# Nanobody design against a Myxococcia FecR domain protein

The target was a FecR protein domain-containing protein from Myxococcia, possibly a single domain of it.

Target sequence: MRSFQLLPGILLAVLAIASPANGSVVQALELQELVAHANRIVLGRVLFSESFRRPDGQLGTWHRIAVERELRGSAPDEQEVIVETLGGQIGDIAMRVEGEPSFTVGERVLVFMRGGGPYTAFRPVGMGQGVMRVRAEQGVETVRQNREGLMLMRRNEQGRLERSLGALPETQRLDALLSKLRDIVEESAGGIDE

Starting nanobody, numbered sequentially along the chain: QVQLVESGGGLVQAGGSLRLSCTASGRTSSIIAMAWFRQAPGKEREFLATVLLKDDSTYYMDSVKGRFTISRDKGKNTVYLQMDSLKPEDTAVYYCTAYIRGPSGGSYWGQGTQVTVSS

Co-folded model of the target and the binder:
């Protein structure tokens, strides 16, 4: 009964126009939580995407990402990874899921993902929270979190829900974030995980 | 299983042109995209361009856009990389790749062809 957030991919942009203000309300994840939920963390470049019809009839999209650096995971010779999102477009049929991340060909991304079995693609952790976009201008690389279509909420000390800025409230330098991630990953590997 | 063979590499003067070819053989019906990468000595492997086989749409990285053109011959399972206005920094081993449909679909890589651009 969790599929009510998924729109059928029957009609194209007309359905998307009818629901432009819809967003997904999700629990905000701090950086340590993104790492804890991810069994794989990759810095890579988007090669292409391909939408498909899932067995349940909904649309999904496979995003092929060339791995440039593996920050967590045990696939050292793997040259690409496939990340699956809900929604997509096949011909004139489209399905949009607010809060799922988008991937643009040629873009560098830092992806926190979970899943992945012999025949199963990975999924982003926390929808768009698990995808951070890398940009480079004049040799300076920065990274920002993709929060499109997300309303991030977290309970405060009084137990009340309030808006949150999530794991990466502001754009920061890529090298600084990667250093912080390595520290968090090493702490997880050297101690008790949860 | 898919085999990829690149050809067309060589030595060329700056400002010159080369056309690389990559022919796929074996179980090619499941290929959904083909791409070119390059790797210069001491550098990371670099994605250059891709073509989707269903509609021949193409994508190029900014470093080669306008100078390189990816194309294919539908009848021969062959993908080309036309490289114009070559510069010494284009010197690298150029690799062809092919991508297989599915959530755990793999990729295949050729052995590479050397391109050397002399100043």
């Amino acid at each position: 009964m969790r599929s009510f957030q998924l729109l059928p991919g029957i009609l194209l942009a007309v359905l998307a126009i009818a629901s432009p203000a819809n967003g997904s309300v999700v629990q905000a994840l701090e950086l340590q939580e993104l790492v804890a939920h991810a069994n794989r963390i990759v810095l890579g470049r988007v090669l292409f995407s391909e939408s498909f019809r899932r067995p349940d009839g909904q649309l999904g999209t496979w995003h092929r990402i060339a791995v440039e650096r593996e920050l967590r995971g045990s696939a050292p010779d793997e040259q690409e990874v496939i990340v699956e999102t809900l929604g997509g477009q096949i011909g004139d049929i489209a399905m949009r899921v607010e809060g799922e991340p988008s991937f643009t060909v040629g873009e560098r991304v830092l992806v926190f993902m979970r899943g992945g079995g012999p025949y199963t693609a990975f999924r982003p952790v926390g929808m768009g929270q698990g995808v951070m976009r890398v940009r480079a201008e004049q040799g300076v690389e920065t990274v920002r979190q993709n929060r499109e279509g997300l309303m991030l909420m977290r309970r405060n000390e009084q137990g009340r829900l309030e808006r949150s800025l999530g794991a990466l409230p502001e754009t920061q330098r890529l090298d600084a974030l990667l250093s912080k991630l390595r520290d968090i990953v090493e702490e997880s590997a050297g101690g008790i995980d949860e | 299983q898919v085999q990829l063979v690149e050809s067309g590499g060589g030595l060329v003067q700056a400002g010159g042109s080369l056309r690389l070819s990559c022919t796929a053989s074996g179980r090619t019906s499941s290929i959904i995209a083909m791409a070119w990468f390059r790797q210069a000595p001491g550098k990371e492997r670099e994605f250059l361009a891709t073509v989707l086989l269903k509609d021949d749409s193409t994508y190029y990285m900014d470093s080669v856009k306008g100078r390189f053109t990816i194309s294919r011959d539908k009848g021969k399972n062959t993908v080309y990389l036309q490289m114009d206005s070559l510069k010494p920094e284009d010197t690298a081993v150029y690799y062809c790749t092919a991508y297989i449909r599915g959530p755990s679909g793999g990729s295949y890589w050729g052995q590479g062809t050397q391109v050397t651009v002399s100043s």

All structures and binding effects here were predicted by computation, and none was measured.

## Binder residues around target F48

Relative to the starting design, the A33S mutant was predicted to bind far more weakly. Binder A33, in CDR1, had rested against target F48, and with serine the nanobody could not be placed reliably. This close, nonpolar spot may have had no room or partner for a hydroxyl.

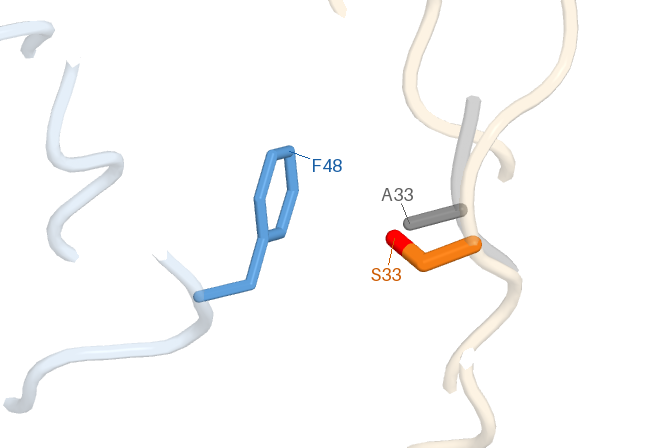
A33S beside target F48, with the old side chain in gray, the new one in orange and target residues in blue. Each close-up shows one of several predicted models, with close polar atoms joined by dashes; a bond that most other predictions lack is treated as absent in the text.

L52N, in CDR2, was expected to lower affinity. Leucine had also leaned on target F48, whereas the shorter, polar asparagine made no lasting contact. Binder M61, S107 and W109 also lost interactions with target G106, E80 and Q79, respectively, suggesting a wider loosening.

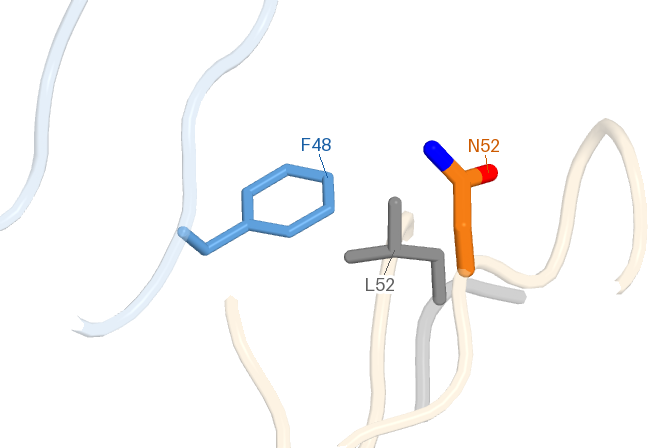
L52N with target F48.

With Y99F in CDR3, predicted binding went up sharply. Phenylalanine kept the tyrosine's contacts with target L47, F48 and R64 and also touched E80. Shedding the hydroxyl may have suited these largely nonpolar surroundings, although binder F37 lost its contact with target A66 and binder G105 its backbone hydrogen bond to target R64. This mutant became the current lead.

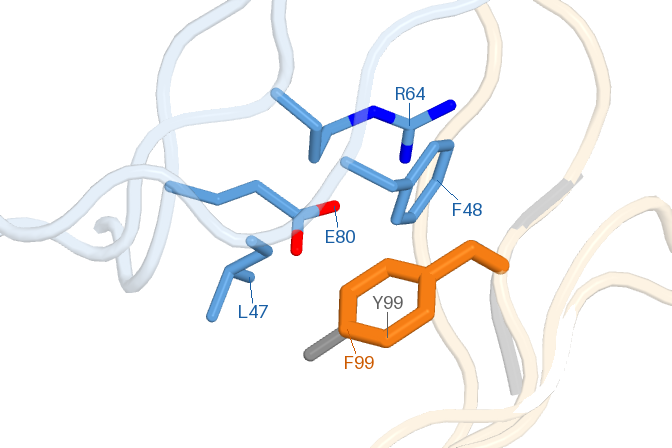
Y99F among target L47, F48, R64 and E80.

The I32A mutation in CDR1 did essentially nothing to predicted binding. Isoleucine had lain against target F48, while alanine only grazed target E50. That contact with F48 therefore seemed dispensable, but the lead kept I32.

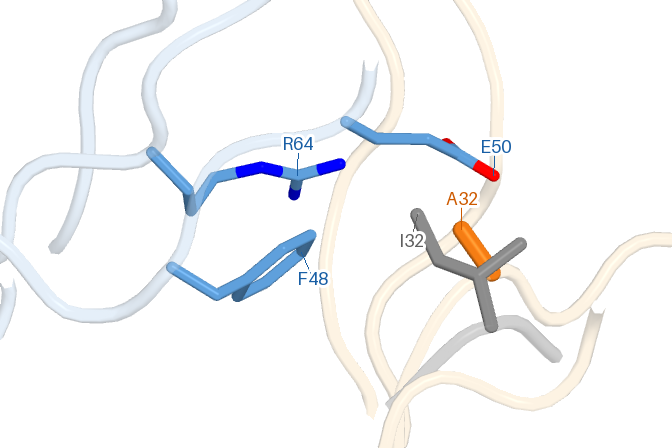
I32A near target F48, E50 and R64.

## The strand faces opposite CDR3 and CDR2

S107R was expected to lower affinity greatly. Binder S107, in CDR3, had hydrogen-bonded to target E80, including through the backbone, and the mutant had no dependable binding mode. Arginine might seem a natural partner for glutamate, but it was probably too large here, and target R64 nearby carried the same charge.

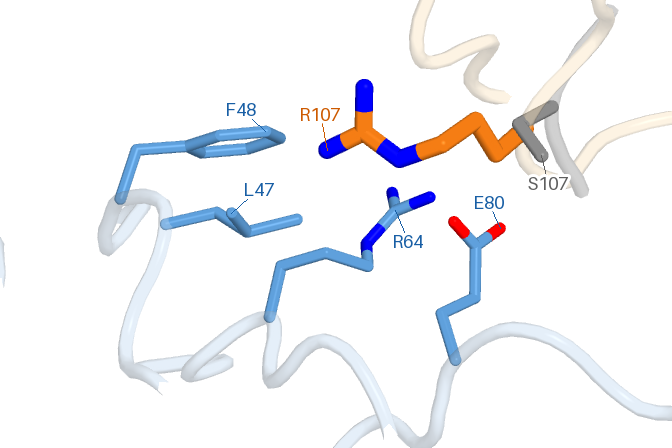
S107R laid onto the earlier pose, with target L47, F48, R64 and E80.

With L52V, modelled binding went down. Valine preserved leucine's nonpolar character but only brushed target F48. As with asparagine, the side chain was probably too short to engage the target well.

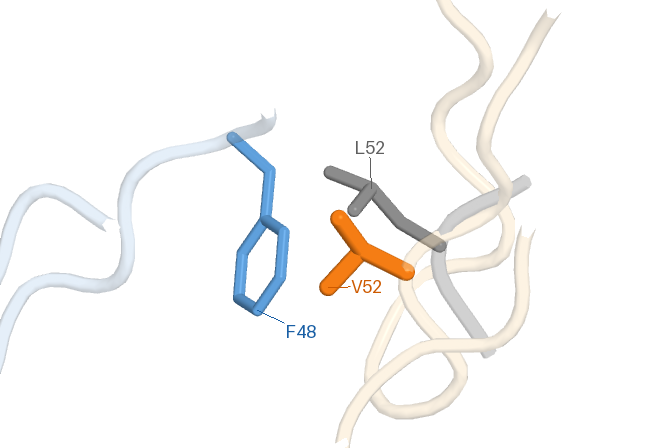
L52V facing target F48.

The L52K mutation improved predicted binding. Lysine exchanged leucine's contact with target F48 for a hydrogen bond to the backbone of target S49. Its long, flexible chain apparently brought an amino group within reach of a partner that the shorter residues had missed. The current lead now carried Y99F and L52K.

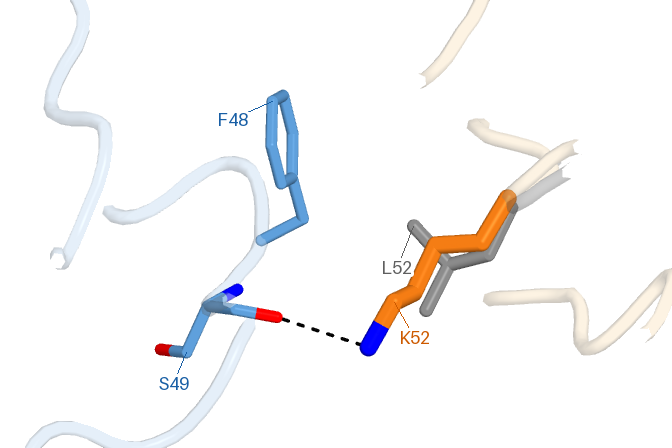
L52K with target F48 and S49.

K54S, also in CDR2, was expected to leave affinity intact. Binder K54 had made no persistent contact, whereas serine hydrogen-bonded to target E50. Binder K52 also gained a salt bridge to E50, while binder R101 lost its own. The gains and the loss may have cancelled, and the lead kept K54.

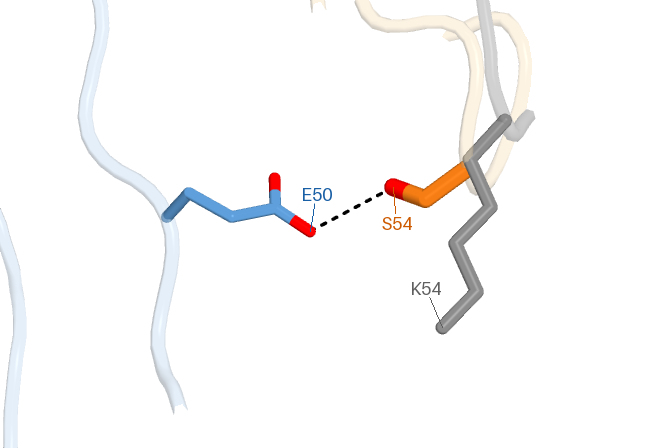
K54S near target E50.

With S107F, predicted binding fell steeply. The serine that had hydrogen-bonded to target E80 gave way to a ring with no polar group, and the complex could not be modelled with confidence. Since both a charged and a neutral large residue had fared badly, size was the likeliest shared problem.

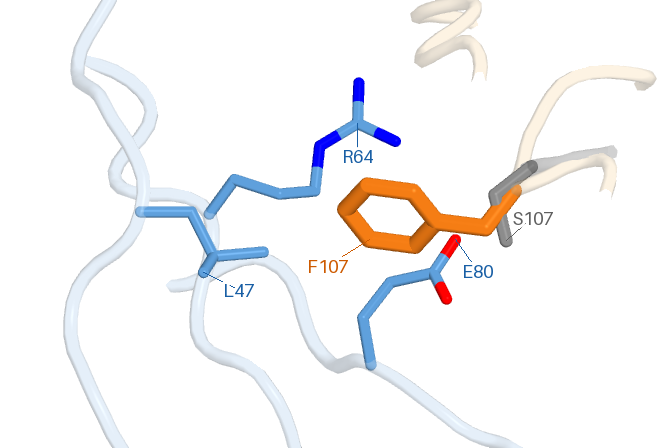
S107F laid onto the earlier pose, with target L47, R64 and E80.

The A33T mutation greatly reduced predicted binding. Alanine had fitted against target F48, but threonine, like serine, left the nanobody without a well-defined placement. Both added bulk and a hydroxyl, so these mutants could not separate crowding from polarity as the cause.

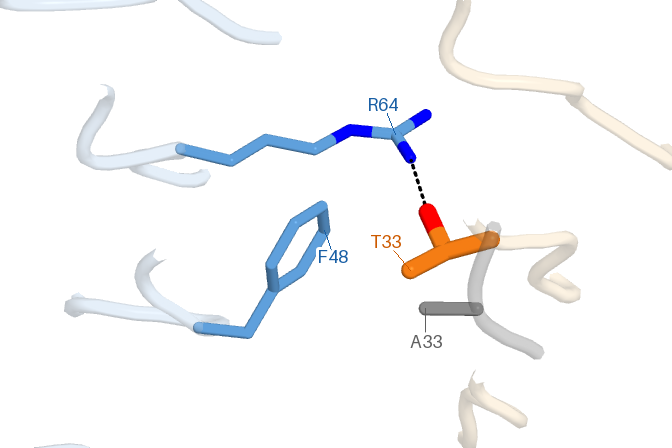
A33T with target F48 and R64.

## The CDR3 tip and the adjoining target loop

S104Y was expected to lower affinity. Serine had hydrogen-bonded to the backbone of target P118, and tyrosine bonded to the backbones of both P118 and T120. However, neighbouring binder P103 lost its contacts with target Y119 and T120. The large ring may have gained its extra bond at the cost of unseating the proline.

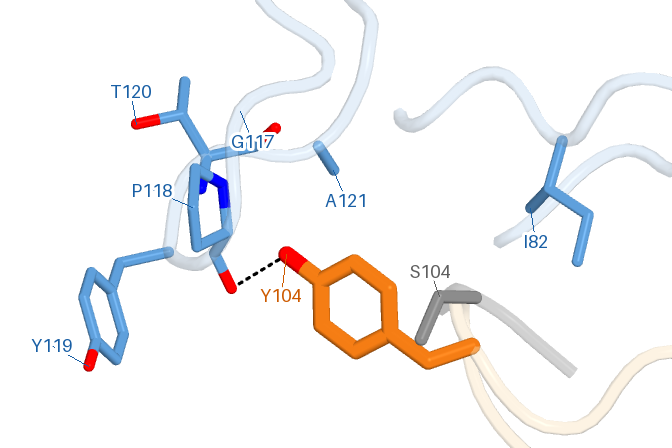
S104Y beside target I82 and the loop from G117 to A121.

With S104A, predicted binding stayed put. Alanine gave up the hydrogen bond to target P118 and settled against target Y119 instead. The serine's bond thus appeared replaceable by a small nonpolar contact, though the lead retained S104.

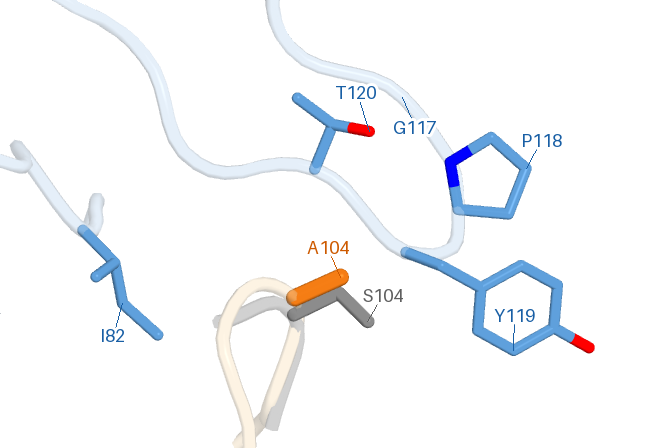
S104A beside target I82 and the loop from G117 to T120.

The G105D mutation reduced predicted binding by a wide margin. Glycine had only skimmed target I82, while aspartate put a negative charge close to target E78. Binder S104 lost its hydrogen bond to target P118, and binder S107 its backbone bond to target E80. Charge repulsion, perhaps with the loss of glycine's flexibility, probably disturbed the loop.

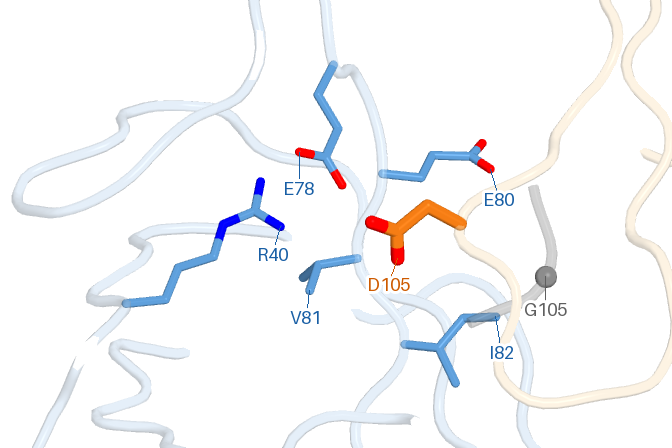
G105D with the old binder laid onto the new pose, near target R40, E78, E80, V81 and I82.

G106D in the binder was expected to lower affinity. Aspartate preserved the glycine's backbone hydrogen bond to target R64 but formed no salt bridge with it. The same S104 and S107 bonds disappeared as with G105D, suggesting that this stretch of CDR3 accommodated an acidic side chain poorly near target E80.

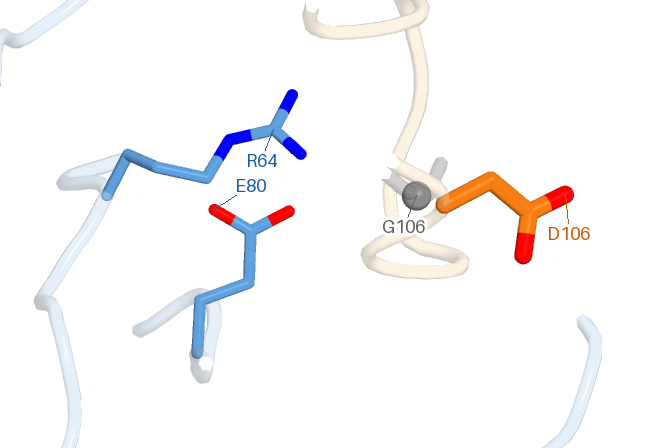
G106D with target R64 and E80.

## CDR2 against target S49 and V105

With K52R, modelled binding went down sharply. Lysine had hydrogen-bonded to the backbone of target S49, whereas arginine made only glancing contact with that residue. Positive charge and length were evidently not enough, and the broad guanidinium group may not have fitted where lysine's compact tip did.

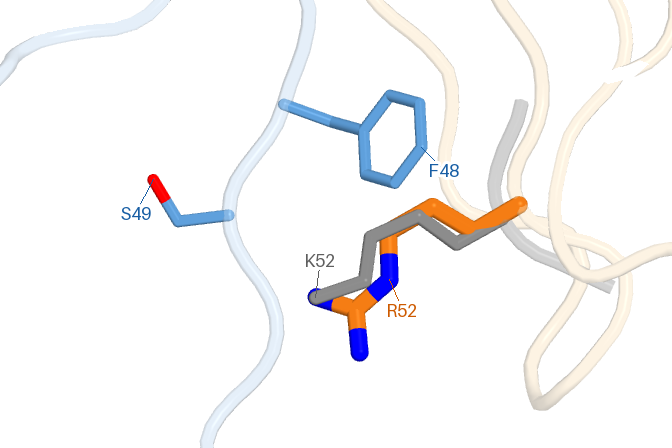
K52R with target F48 and S49.

The Y59Q mutation severely reduced predicted binding. Tyrosine had lain against target V105 and G106 and hydrogen-bonded to the V105 backbone, but glutamine scarcely reached V105. The nanobody shifted, breaking the contacts of binder F47, K52 and F99 with target L47, S49 and R64, respectively. Binder F47 met target V105 instead, and binder G102 gained backbone bonds to target E50 and R64, apparently without compensating. The tyrosine probably helped fix the nanobody's orientation.

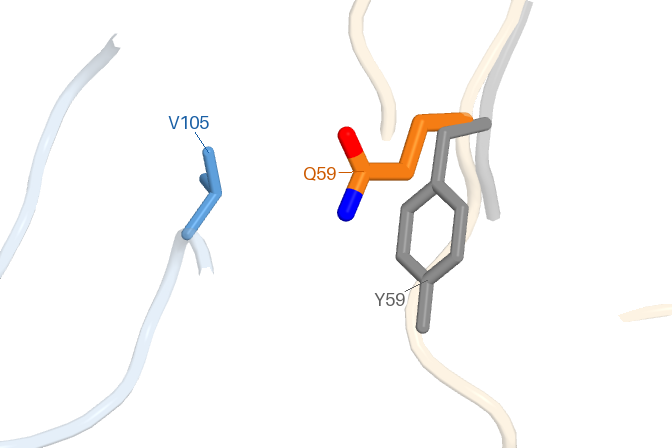
Y59Q with the old binder laid onto the new pose, beside target V105.

## CDR3 against target W62 and Y119

P103E was expected to lower affinity drastically. Proline had nestled among target W62, Y119, T120 and A121, and with glutamate no trustworthy arrangement emerged. A charge was probably unwelcome in this partly aromatic niche, and the loop may also have needed proline's rigidity.

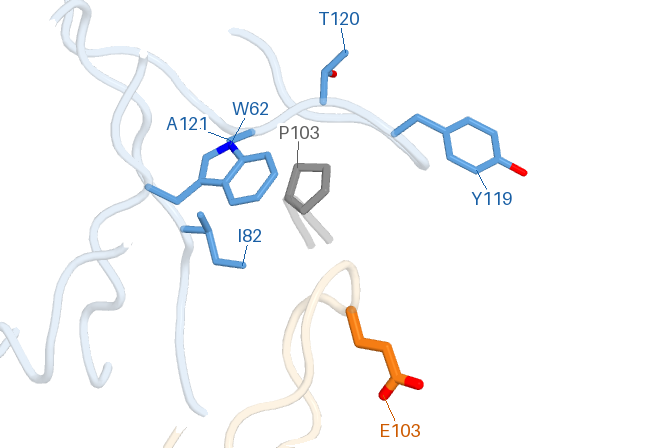
P103E laid onto the earlier pose, with target W62, I82, Y119, T120 and A121.

With S104I, computed binding held steady. Isoleucine replaced the hydrogen bond to target P118 with nonpolar contacts to P118 and Y119, and binder G106 gained a backbone bond to target E80. Like alanine, it seemed to fit without offering an advantage, so the lead was unchanged.

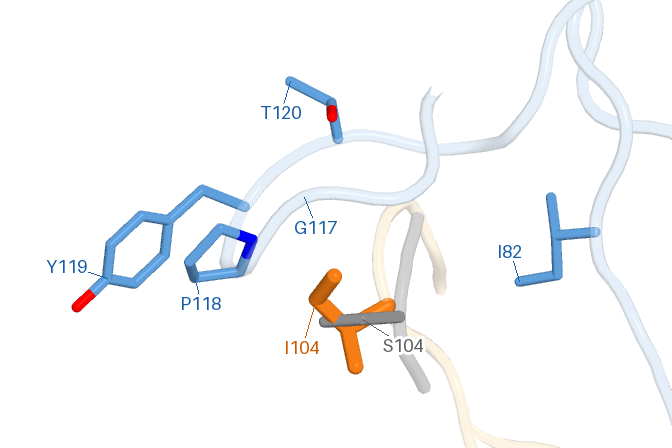
S104I beside target I82 and the loop from G117 to T120.

## The resulting design and the target's preferences

The best design overall carried Y99F and L52K. It was predicted to bind far better than the starting nanobody, and its interface was modelled with confidence.

Final sequence: QVQLVESGGGLVQAGGSLRLSCTASGRTSSIIAMAWFRQAPGKEREFLATVKLKDDSTYYMDSVKGRFTISRDKGKNTVYLQMDSLKPEDTAVYYCTAFIRGPSGGSYWGQGTQVTVSS

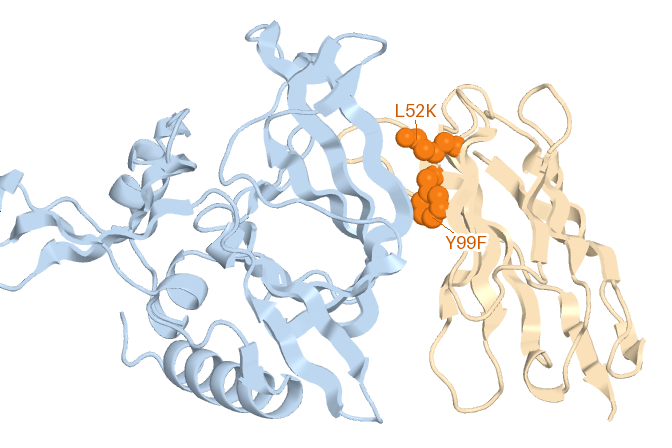
The whole final complex, with the target in pale blue, the binder in pale orange and the side chains that differ from the start as orange spheres.

The predictions favored nonpolar binder residues around target L47 and F48: phenylalanine over tyrosine at position 99, and alanine over serine or threonine at 33. At binder position 52 they favored lysine, which reached the backbone of target S49. Leucine came next, and asparagine, valine and arginine were poor choices. They also favored keeping binder Y59 against target V105 and G106, and binder P103 between target W62 and the Y119 loop.

Along target R64 and E80, the predictions favored a CDR3 with small residues that left its backbone free to hydrogen-bond, namely G105, G106 and S107. Acidic residues at binder positions 103, 105 and 106, and large ones at 107, were best avoided. Binder position 104 accepted serine, alanine or isoleucine but was worse with tyrosine, while positions 32 and 54 each tolerated a smaller residue.

The modelled interface also included binder F37, R45, F47, M61 and W109 from the framework, a backbone bond from binder I100 to target R64, and a salt bridge from binder R101 to target E50. None of these binder positions was mutated, so their side-chain preferences remained untested.